# Reshaping a nanobody against a CENP-V/GFA domain-containing protein

The target, from the fungal family Teratosphaeriaceae: MTDRTATCLCGKCHIKLDKITQTALCHCMTCRKRTGSAFAMIATIPNEAFHLERGTPQSESTHTGSGNIHFCADCRCTLWAEFNIMPTAKFVRAGLIDGEDMFDLAEMKPSFEVFTKRRPHWWCAVEGAAQMEEGFKLPKT

The starting nanobody: QVQLQESGGGLVQPGGSLRLSCAASGTTSSLYFMGWYRQAPGKERELVASILGKELTYYAESVEGRFTISRDNVKNTLYLQMNSLKPEDTAMYYCRDFLTDSWGQGTQVTVSS

Predicted complex (target, then binder):
Amino acid sequence: MTDRTATCLCGKCHIKLDKITQTALCHCMTCRKRTGSAFAMIATIPNEAFHLERGTPQSESTHTGSGNIHFCADCRCTLWAEFNIMPTAKFVRAGLIDGEDMFDLAEMKPSFEVFTKRRPHWWCAVEGAAQMEEGFKLPKT
Amino acid sequence: QVQLQESGGGLVQPGGSLRLSCAASGTTSSLYFMGWYRQAPGKERELVASILGKELTYYAESVEGRFTISRDNVKNTLYLQMNSLKPEDTAMYYCRDFLTDSWGQGTQVTVSS
Repeated sequence: MTDRTATCLCGKCHIKLDKITQTALCHCMTCRKRTGSAFAMIATIPNEAFHLERGTPQSESTHTGSGNIHFCADCRCTLWAEFNIMPTAKFVRAGLIDGEDMFDLAEMKPSFEVFTKRRPHWWCAVEGAAQMEEGFKLPKT
Repeated sequence: QVQLQESGGGLVQPGGSLRLSCAASGTTSSLYFMGWYRQAPGKERELVASILGKELTYYAESVEGRFTISRDNVKNTLYLQMNSLKPEDTAMYYCRDFLTDSWGQGTQVTVSS
């Protein structure tokens, strides 16, 4: 049995992840700005599988009011988000998951991509992932 | 654009069951990011159940264990199975596609003896 963990850049925030339900790529502008990348990769973790073992992340509302974003107070890594329309799960930044070969695991392969109309034309779609051209706004309620 | 059409509402006695349907049509419909809302007279619309991605679901506390959200991608239809209905479940029920922020027209559910 393998436990998974996620750690911020400075090491002060450490999260144990017992299960990853699914992963996704999001190409929306908000995700691009928050990550400094052409997309964000998000791992969905049921609340019962999410354990904050070390650290005291800061939190703030998302800029649209759809939920809360949590980040390390010291290194500013975005750790996870919560959304009002799905309060039973946490949406963890997959890049924080520890292990050099972690992304080779089958469970890390994205199940879907959202906002694919913004995916650069030189970038291939993830094989087998559901493709969602439109962006969506997570509503406040 | 997606168009959503609810059906399956009606009058039912307390303890009864209804199955709501939300048929999706249009150029871009996925059913992967959907929710059911309800609005009782004089109240604000509230989220009753949602489905995100393949298997992630949520239910409001007031309906947990009684309602089940599901989808059929072949029929392009979202469902809400409502069991053990109570008078407090009386409301207009709407489906919503979170990707397009589209709403259906609603279907009335009335739970009364």

In the starting complex, the nanobody's CDR2 lay along the target's I85–T88 loop and nearby F91. CDR1 met target F112 and M132, while CDR3 reached target F136 and P139.

All complexes were modelled, and the outcomes were predicted from them, not measured. Numbering runs sequentially along each chain, without an antibody scheme. Each candidate was built on the best design so far, the parent sequence.

## CDR2 and the target's I85–T88 loop

The first candidate combined I51->L and Y58->G. I51 had grazed target M86, while Y58 rested against M86 and P87. Together they weakened predicted binding. No reliable pose emerged, perhaps because glycine removed the ring covering that loop.

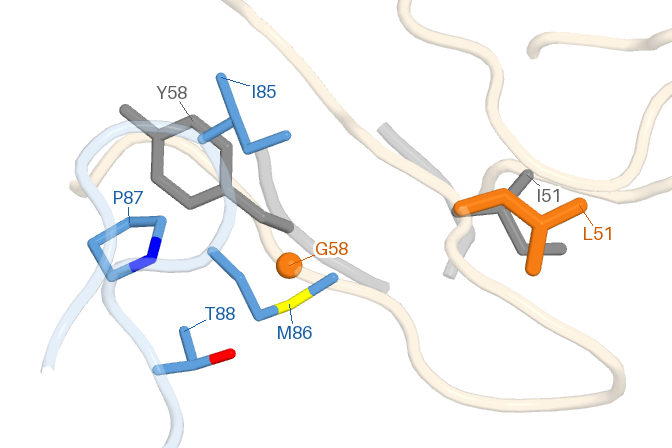
Y58->G and I51->L near target M86 and P87, with old side chains gray, new ones orange and target residues blue. Only one of the repeated predictions is pictured each time, with dashes for its possible hydrogen bonds; the text goes by what most predictions agree on, which may be fewer bonds.

Next came L56->Y and T100->V. L56 had nestled among target T44, M86, A89 and F91, and T100 brushed target E134. With both in place, the modelled binder underperformed the parent sequence. Its placement was uncertain; tyrosine may have been awkward in leucine's niche.

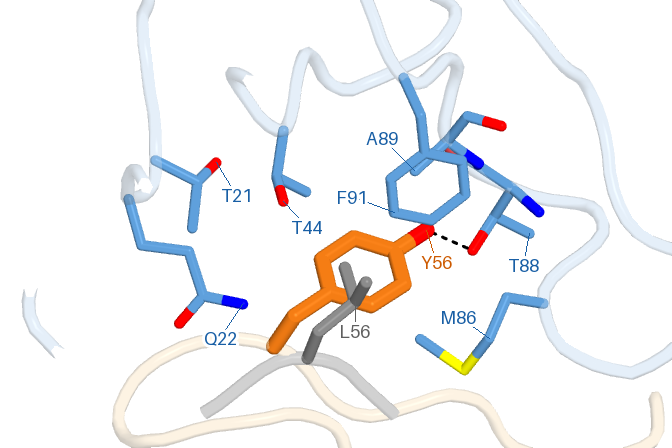
L56->Y among target T44, M86, A89 and F91.

S50->L and Y58->L replaced a serine hydrogen-bonded to the target's I85 backbone and the ring on target M86 and P87. Set against the parent sequence, predicted binding was far inferior. No clear pose formed. Leucine cannot supply serine's side-chain hydrogen bond, a possible cause.

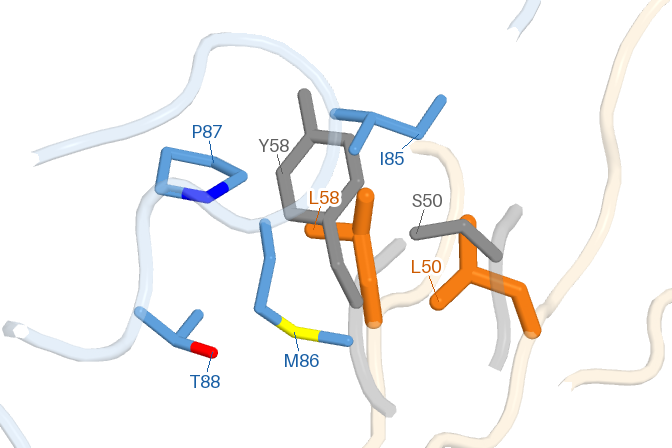
Y58->L and S50->L beside target I85, M86 and P87.

S50->W and T100->Q changed the same serine and the threonine skimming target E134. The computed interface was far less stable. Contacts could not be assigned, but tryptophan probably crowded the target's backbone.

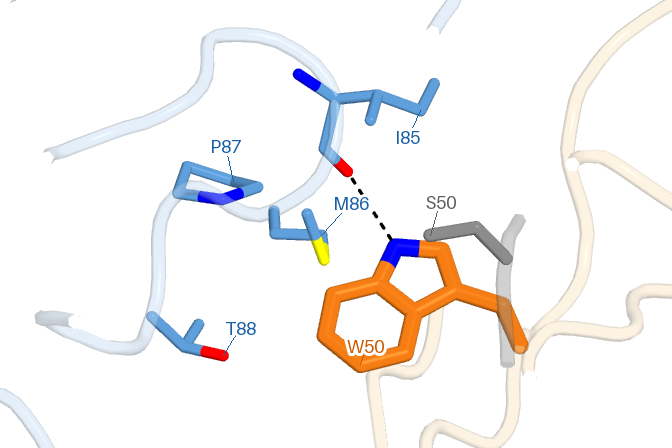
S50->W beside the target's I85–T88 loop.

## Around target F91, F112 and M132

T28->H, F33->I and K54->L came together. T28 had brushed target E134, F33 covered target F112, V114 and M132, and K54 touched target S111 while its backbone hydrogen-bonded to Q22. If tested, this candidate was expected to beat the parent sequence, and it became the new parent.

I33 now met target I85 and F136, while H28 and L54 had no lasting partners. Binder L52 moved from target I85 and M86 to F91, and binder L56 lost target T44. Binder Y58 and D101 gained target T88 and K137, respectively. A smaller hydrophobe at 33 may have let the loops reseat, though no replacement was isolated.

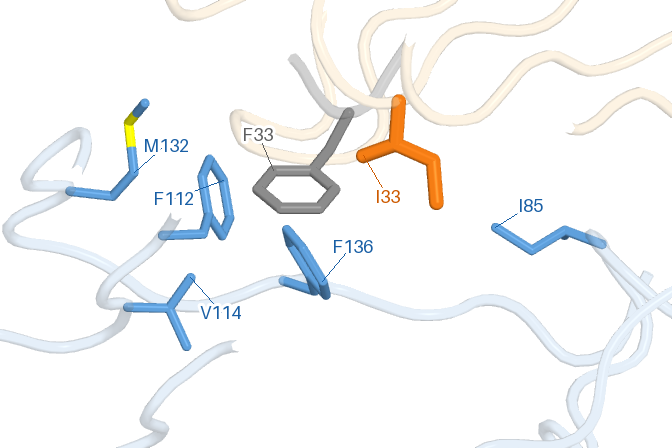
F33->I amid target I85, F112, M132 and F136.

L52->F and R96->K altered the residues resting on target F91 and P139, respectively. The variant was predicted to bind far less tightly than its parent. It found no dependable pose; the ring may have been too bulky, or lysine too short.

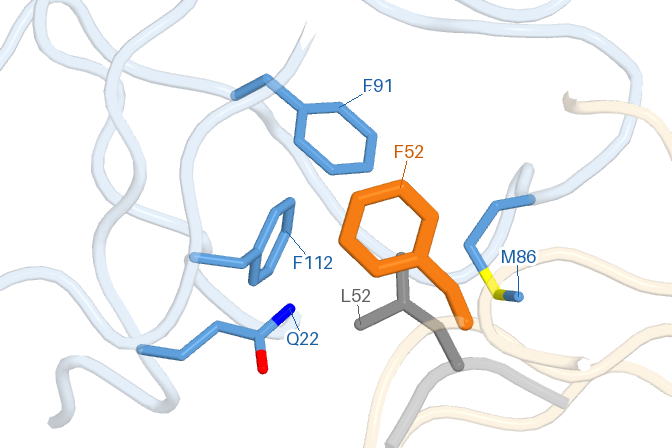
L52->F near target M86, F91 and F112.

Y32->F was paired with L54->D. Y32 had hydrogen-bonded to target Q22 and leaned on F112, while L54 lacked a steady contact. The pair strengthened predicted binding and was carried forward. F32 lay against target F112 and M132, a nonpolar patch that plausibly suited a ring without a hydroxyl. D54 had no steady partner either, so contacts could not explain any contribution from it.

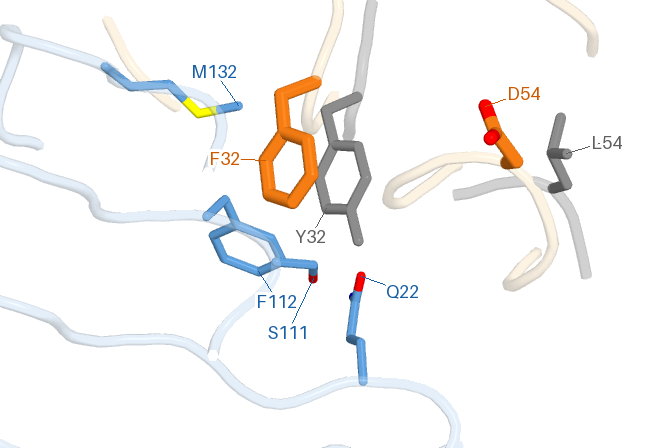
Y32->F and L54->D with target Q22, F112 and M132.

## CDR3 and its neighbouring loops

F32->V, I33->S and F98->I followed. F32 had covered target F112 and M132, I33 touched target I85, and F98 spanned target I85 and P139. With these in place, the modelled binder fell far short of its parent. No pose was convincing, probably because shrinking three hydrophobic side chains removed too much packing.

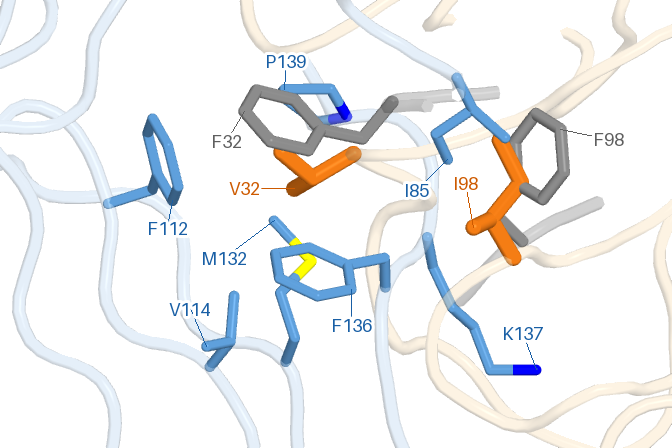
F32->V and F98->I with target I85, F112, M132 and P139.

Y58->V and L99->W changed the ring on target P87 and T88 and the leucine on target M132 and F136. Compared with the parent sequence, computed binding was much poorer. The pose was unresolved; valine may have covered too little, or tryptophan needed too much room.

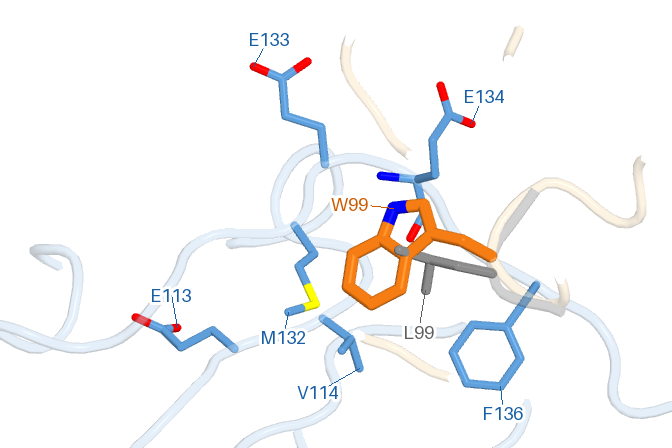
L99->W overlaid on the parent's pose, near target M132 and F136.

L56->F, T57->A and F98->A were combined. L56 had touched target M86 and A89, T57's backbone hydrogen-bonded to target T88, and F98 bridged target I85 and P139. The resulting interface was predicted to be less stable. In a different pose, F56 kept leucine's partners, A57 had no steady contact, and A98 reached only target I85. Losing target T88 and P139 at those positions likely contributed.

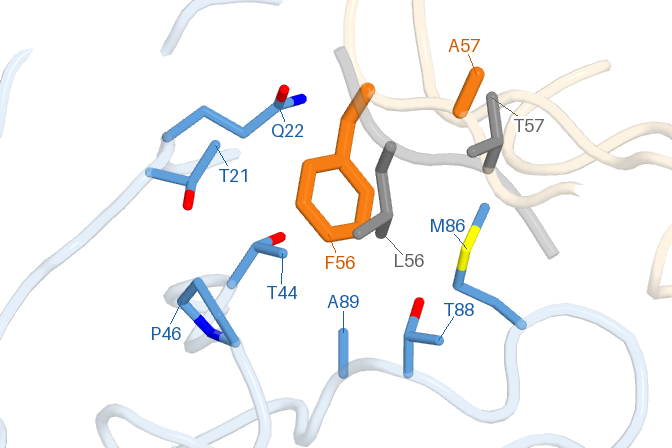
L56->F and T57->A near target M86, T88 and A89.

## CDR2's edge and the hydrophobic centre

E55->D and T57->V replaced a glutamate salt-bridged to target K19 and the threonine bonded to target T88. In a test, this candidate was expected to finish about level with the parent sequence, which was retained. D55 only grazed target K19 and T21, suggesting that the salt bridge mattered little. V57 kept the hydrogen bond, which used its backbone.

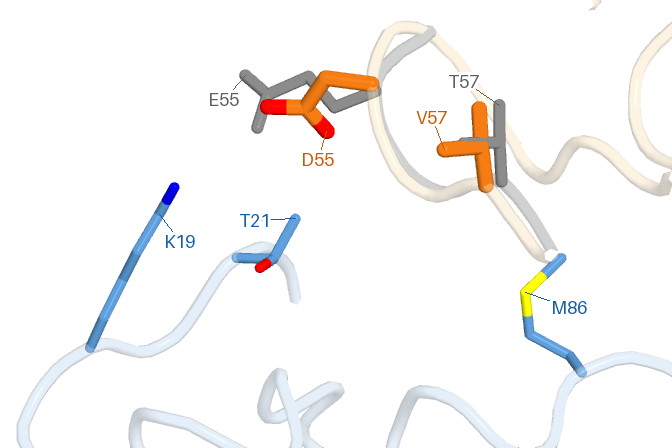
T57->V and E55->D near target K19, T21 and M86.

S30->N and L52->S changed a serine skimming target M132 and the leucine on target F91. The variant was expected to bind much more loosely than its parent. No trustworthy pose appeared, possibly because small, polar S52 could not cover the target's aromatic ring.

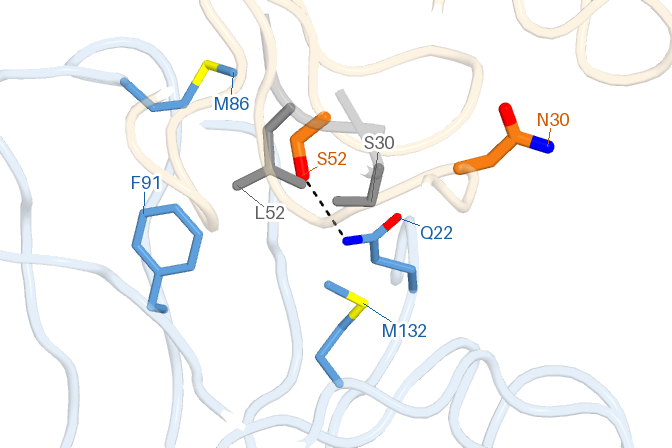
L52->S and S30->N with target F91 and M132.

S50->L, L56->F and L99->E came next. S50 had bonded to the target's I85 backbone, L56 met target M86 and A89, and L99 met target M132 and F136. Their predicted effect was to weaken binding greatly. Placement was uncertain; losing the hydrogen bond and putting charge on a nonpolar patch were both plausible causes.

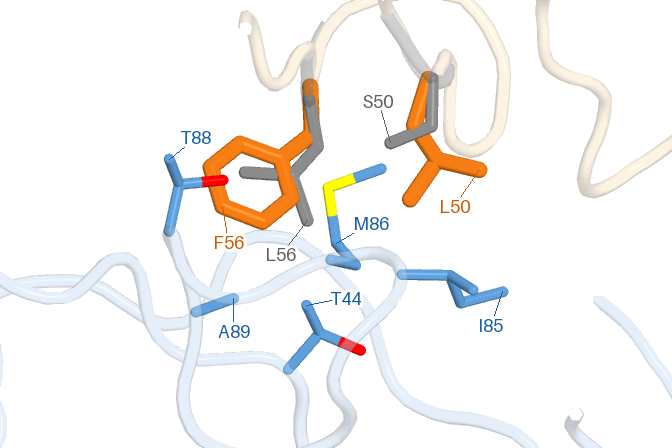
L56->F and S50->L overlaid on the parent's pose, near target I85, M86 and A89.

F32->P, L52->H and F98->Y altered contacts with target F112 and M132, with F91, and with I85 and P139, respectively. Carrying all three, the modelled binder greatly underperformed its parent. It had no reliable pose. Proline may have distorted CDR1, while the others brought polar groups to nonpolar surfaces.

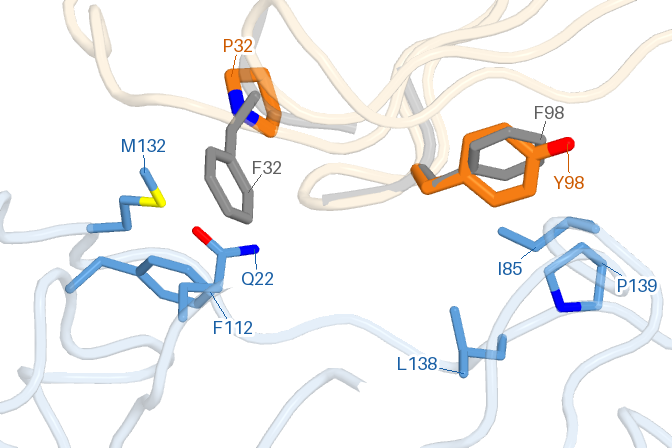
F98->Y and F32->P overlaid on the parent's pose, near target I85, F112 and P139.

## Either side of target M86

I33->L and L56->I exchanged isomers. I33 had touched target I85, and L56 target M86 and A89. Set against the parent sequence, predicted binding was superior, and both replacements were kept. L33 reached target F136 as well as I85, while I56 met target T21, P46 and M86. With size and hydrophobicity preserved, altered branching probably improved the fit.

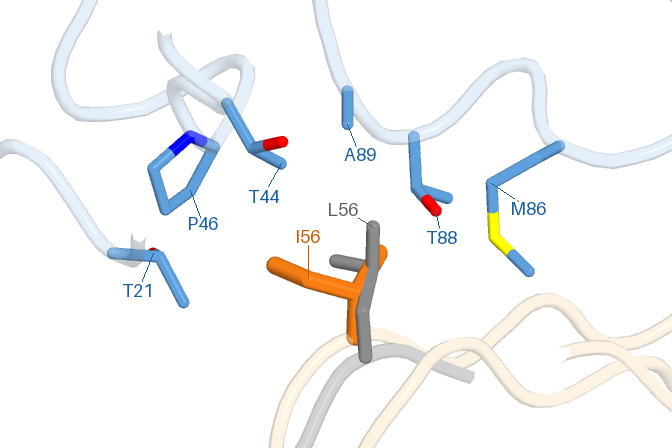
L56->I among target T21, P46, M86 and A89.

L52->I and Y58->N replaced the leucine on target F91 and the ring on target P87 and T88. The interface afterward was computed to be far less stable. No pose was dependable. Asparagine likely covered the proline poorly, though branching at 52 could also have mattered.

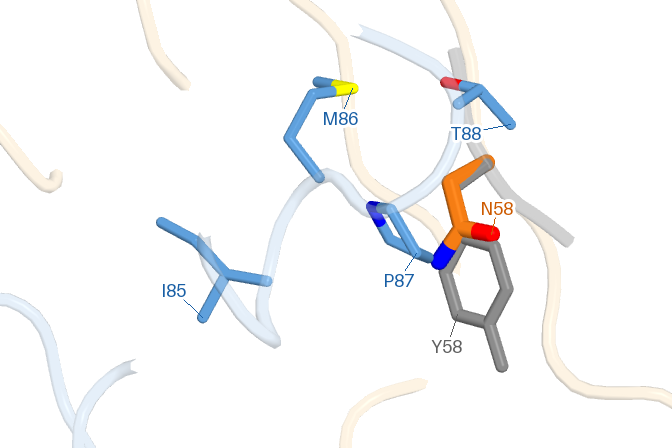
Y58->N beside target P87 and T88.

I56->N was joined by F98->E. I56 had contacted target T21, P46 and M86; F98 lay on target I85 and P139 and shared a backbone hydrogen bond with K137. If tested, the candidate was expected to trail far behind its parent.

The pose shifted. N56 hydrogen-bonded to target T21 and touched M86, while E98 kept only target I85. CDR1 gained some contacts, but binder F32 and L33 lost target F136, and binder Y37 lost its hydrogen bond to target T141. The new contacts apparently could not repay the lost hydrophobic packing.

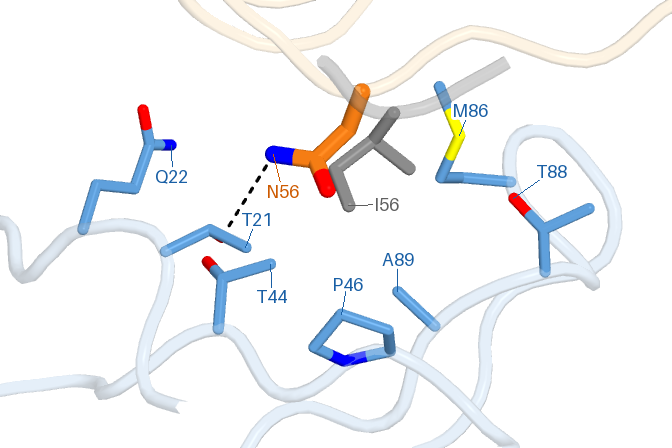
I56->N among target T21, P46 and M86.

Y58->Q and F98->Y changed the rings lying on target P87 and T88 and on target I85 and P139. The variant was predicted to bind far less tightly than its parent. With no convincing pose, contacts could not separate the missing ring at 58 from the added hydroxyl at 98.

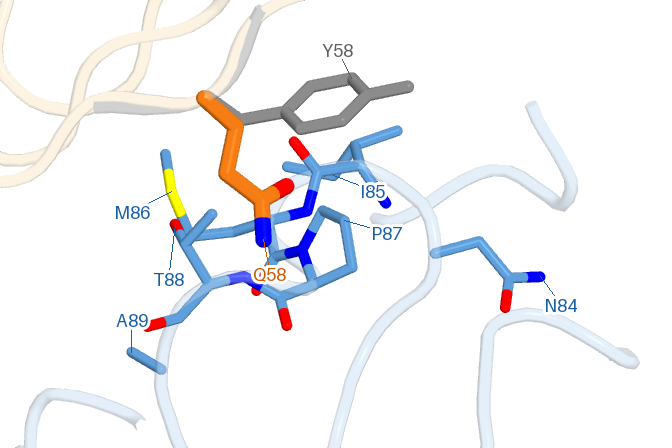
Y58->Q overlaid on the parent's pose, beside target P87 and T88.

## The whole interface

The best design carried T28->H, Y32->F, F33->L, K54->D and L56->I, and its predicted binding far surpassed the starting nanobody's.

Its sequence: QVQLQESGGGLVQPGGSLRLSCAASGTHSSLFLMGWYRQAPGKERELVASILGDEITYYAESVEGRFTISRDNVKNTLYLQMNSLKPEDTAMYYCRDFLTDSWGQGTQVTVSS

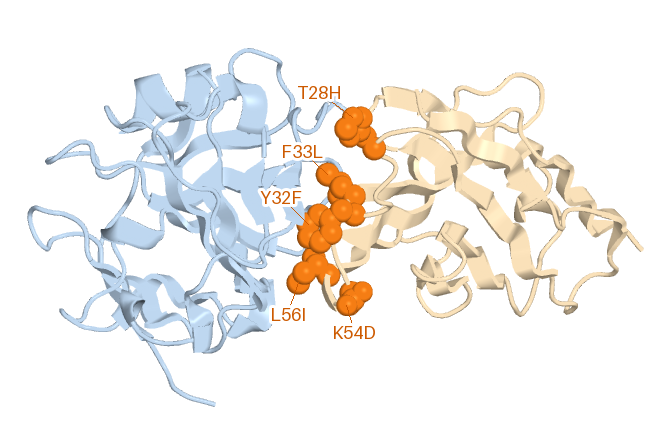
The final complex, with the target pale blue, the binder pale orange and side chains differing from the start as orange spheres.

The predictions favored closely fitted hydrophobic side chains on the binder: phenylalanine at 32 and leucine at 99 around target M132 and F136, leucine at 33 on target I85 and F136, leucine at 52 on target F91, and isoleucine at 56 beside target M86. They also favored keeping binder Y58 over target P87, binder F98 between target I85 and P139, and a small serine at 50 to hydrogen-bond to the target's backbone. Binder positions 28, 54 and 55 appeared more permissive.

Because replacements always came in groups, these preferences remained inferences. The patterns to avoid were bulk at 50, loss of the rings at 58 and 98, and polar or charged side chains in place of the hydrophobic contacts.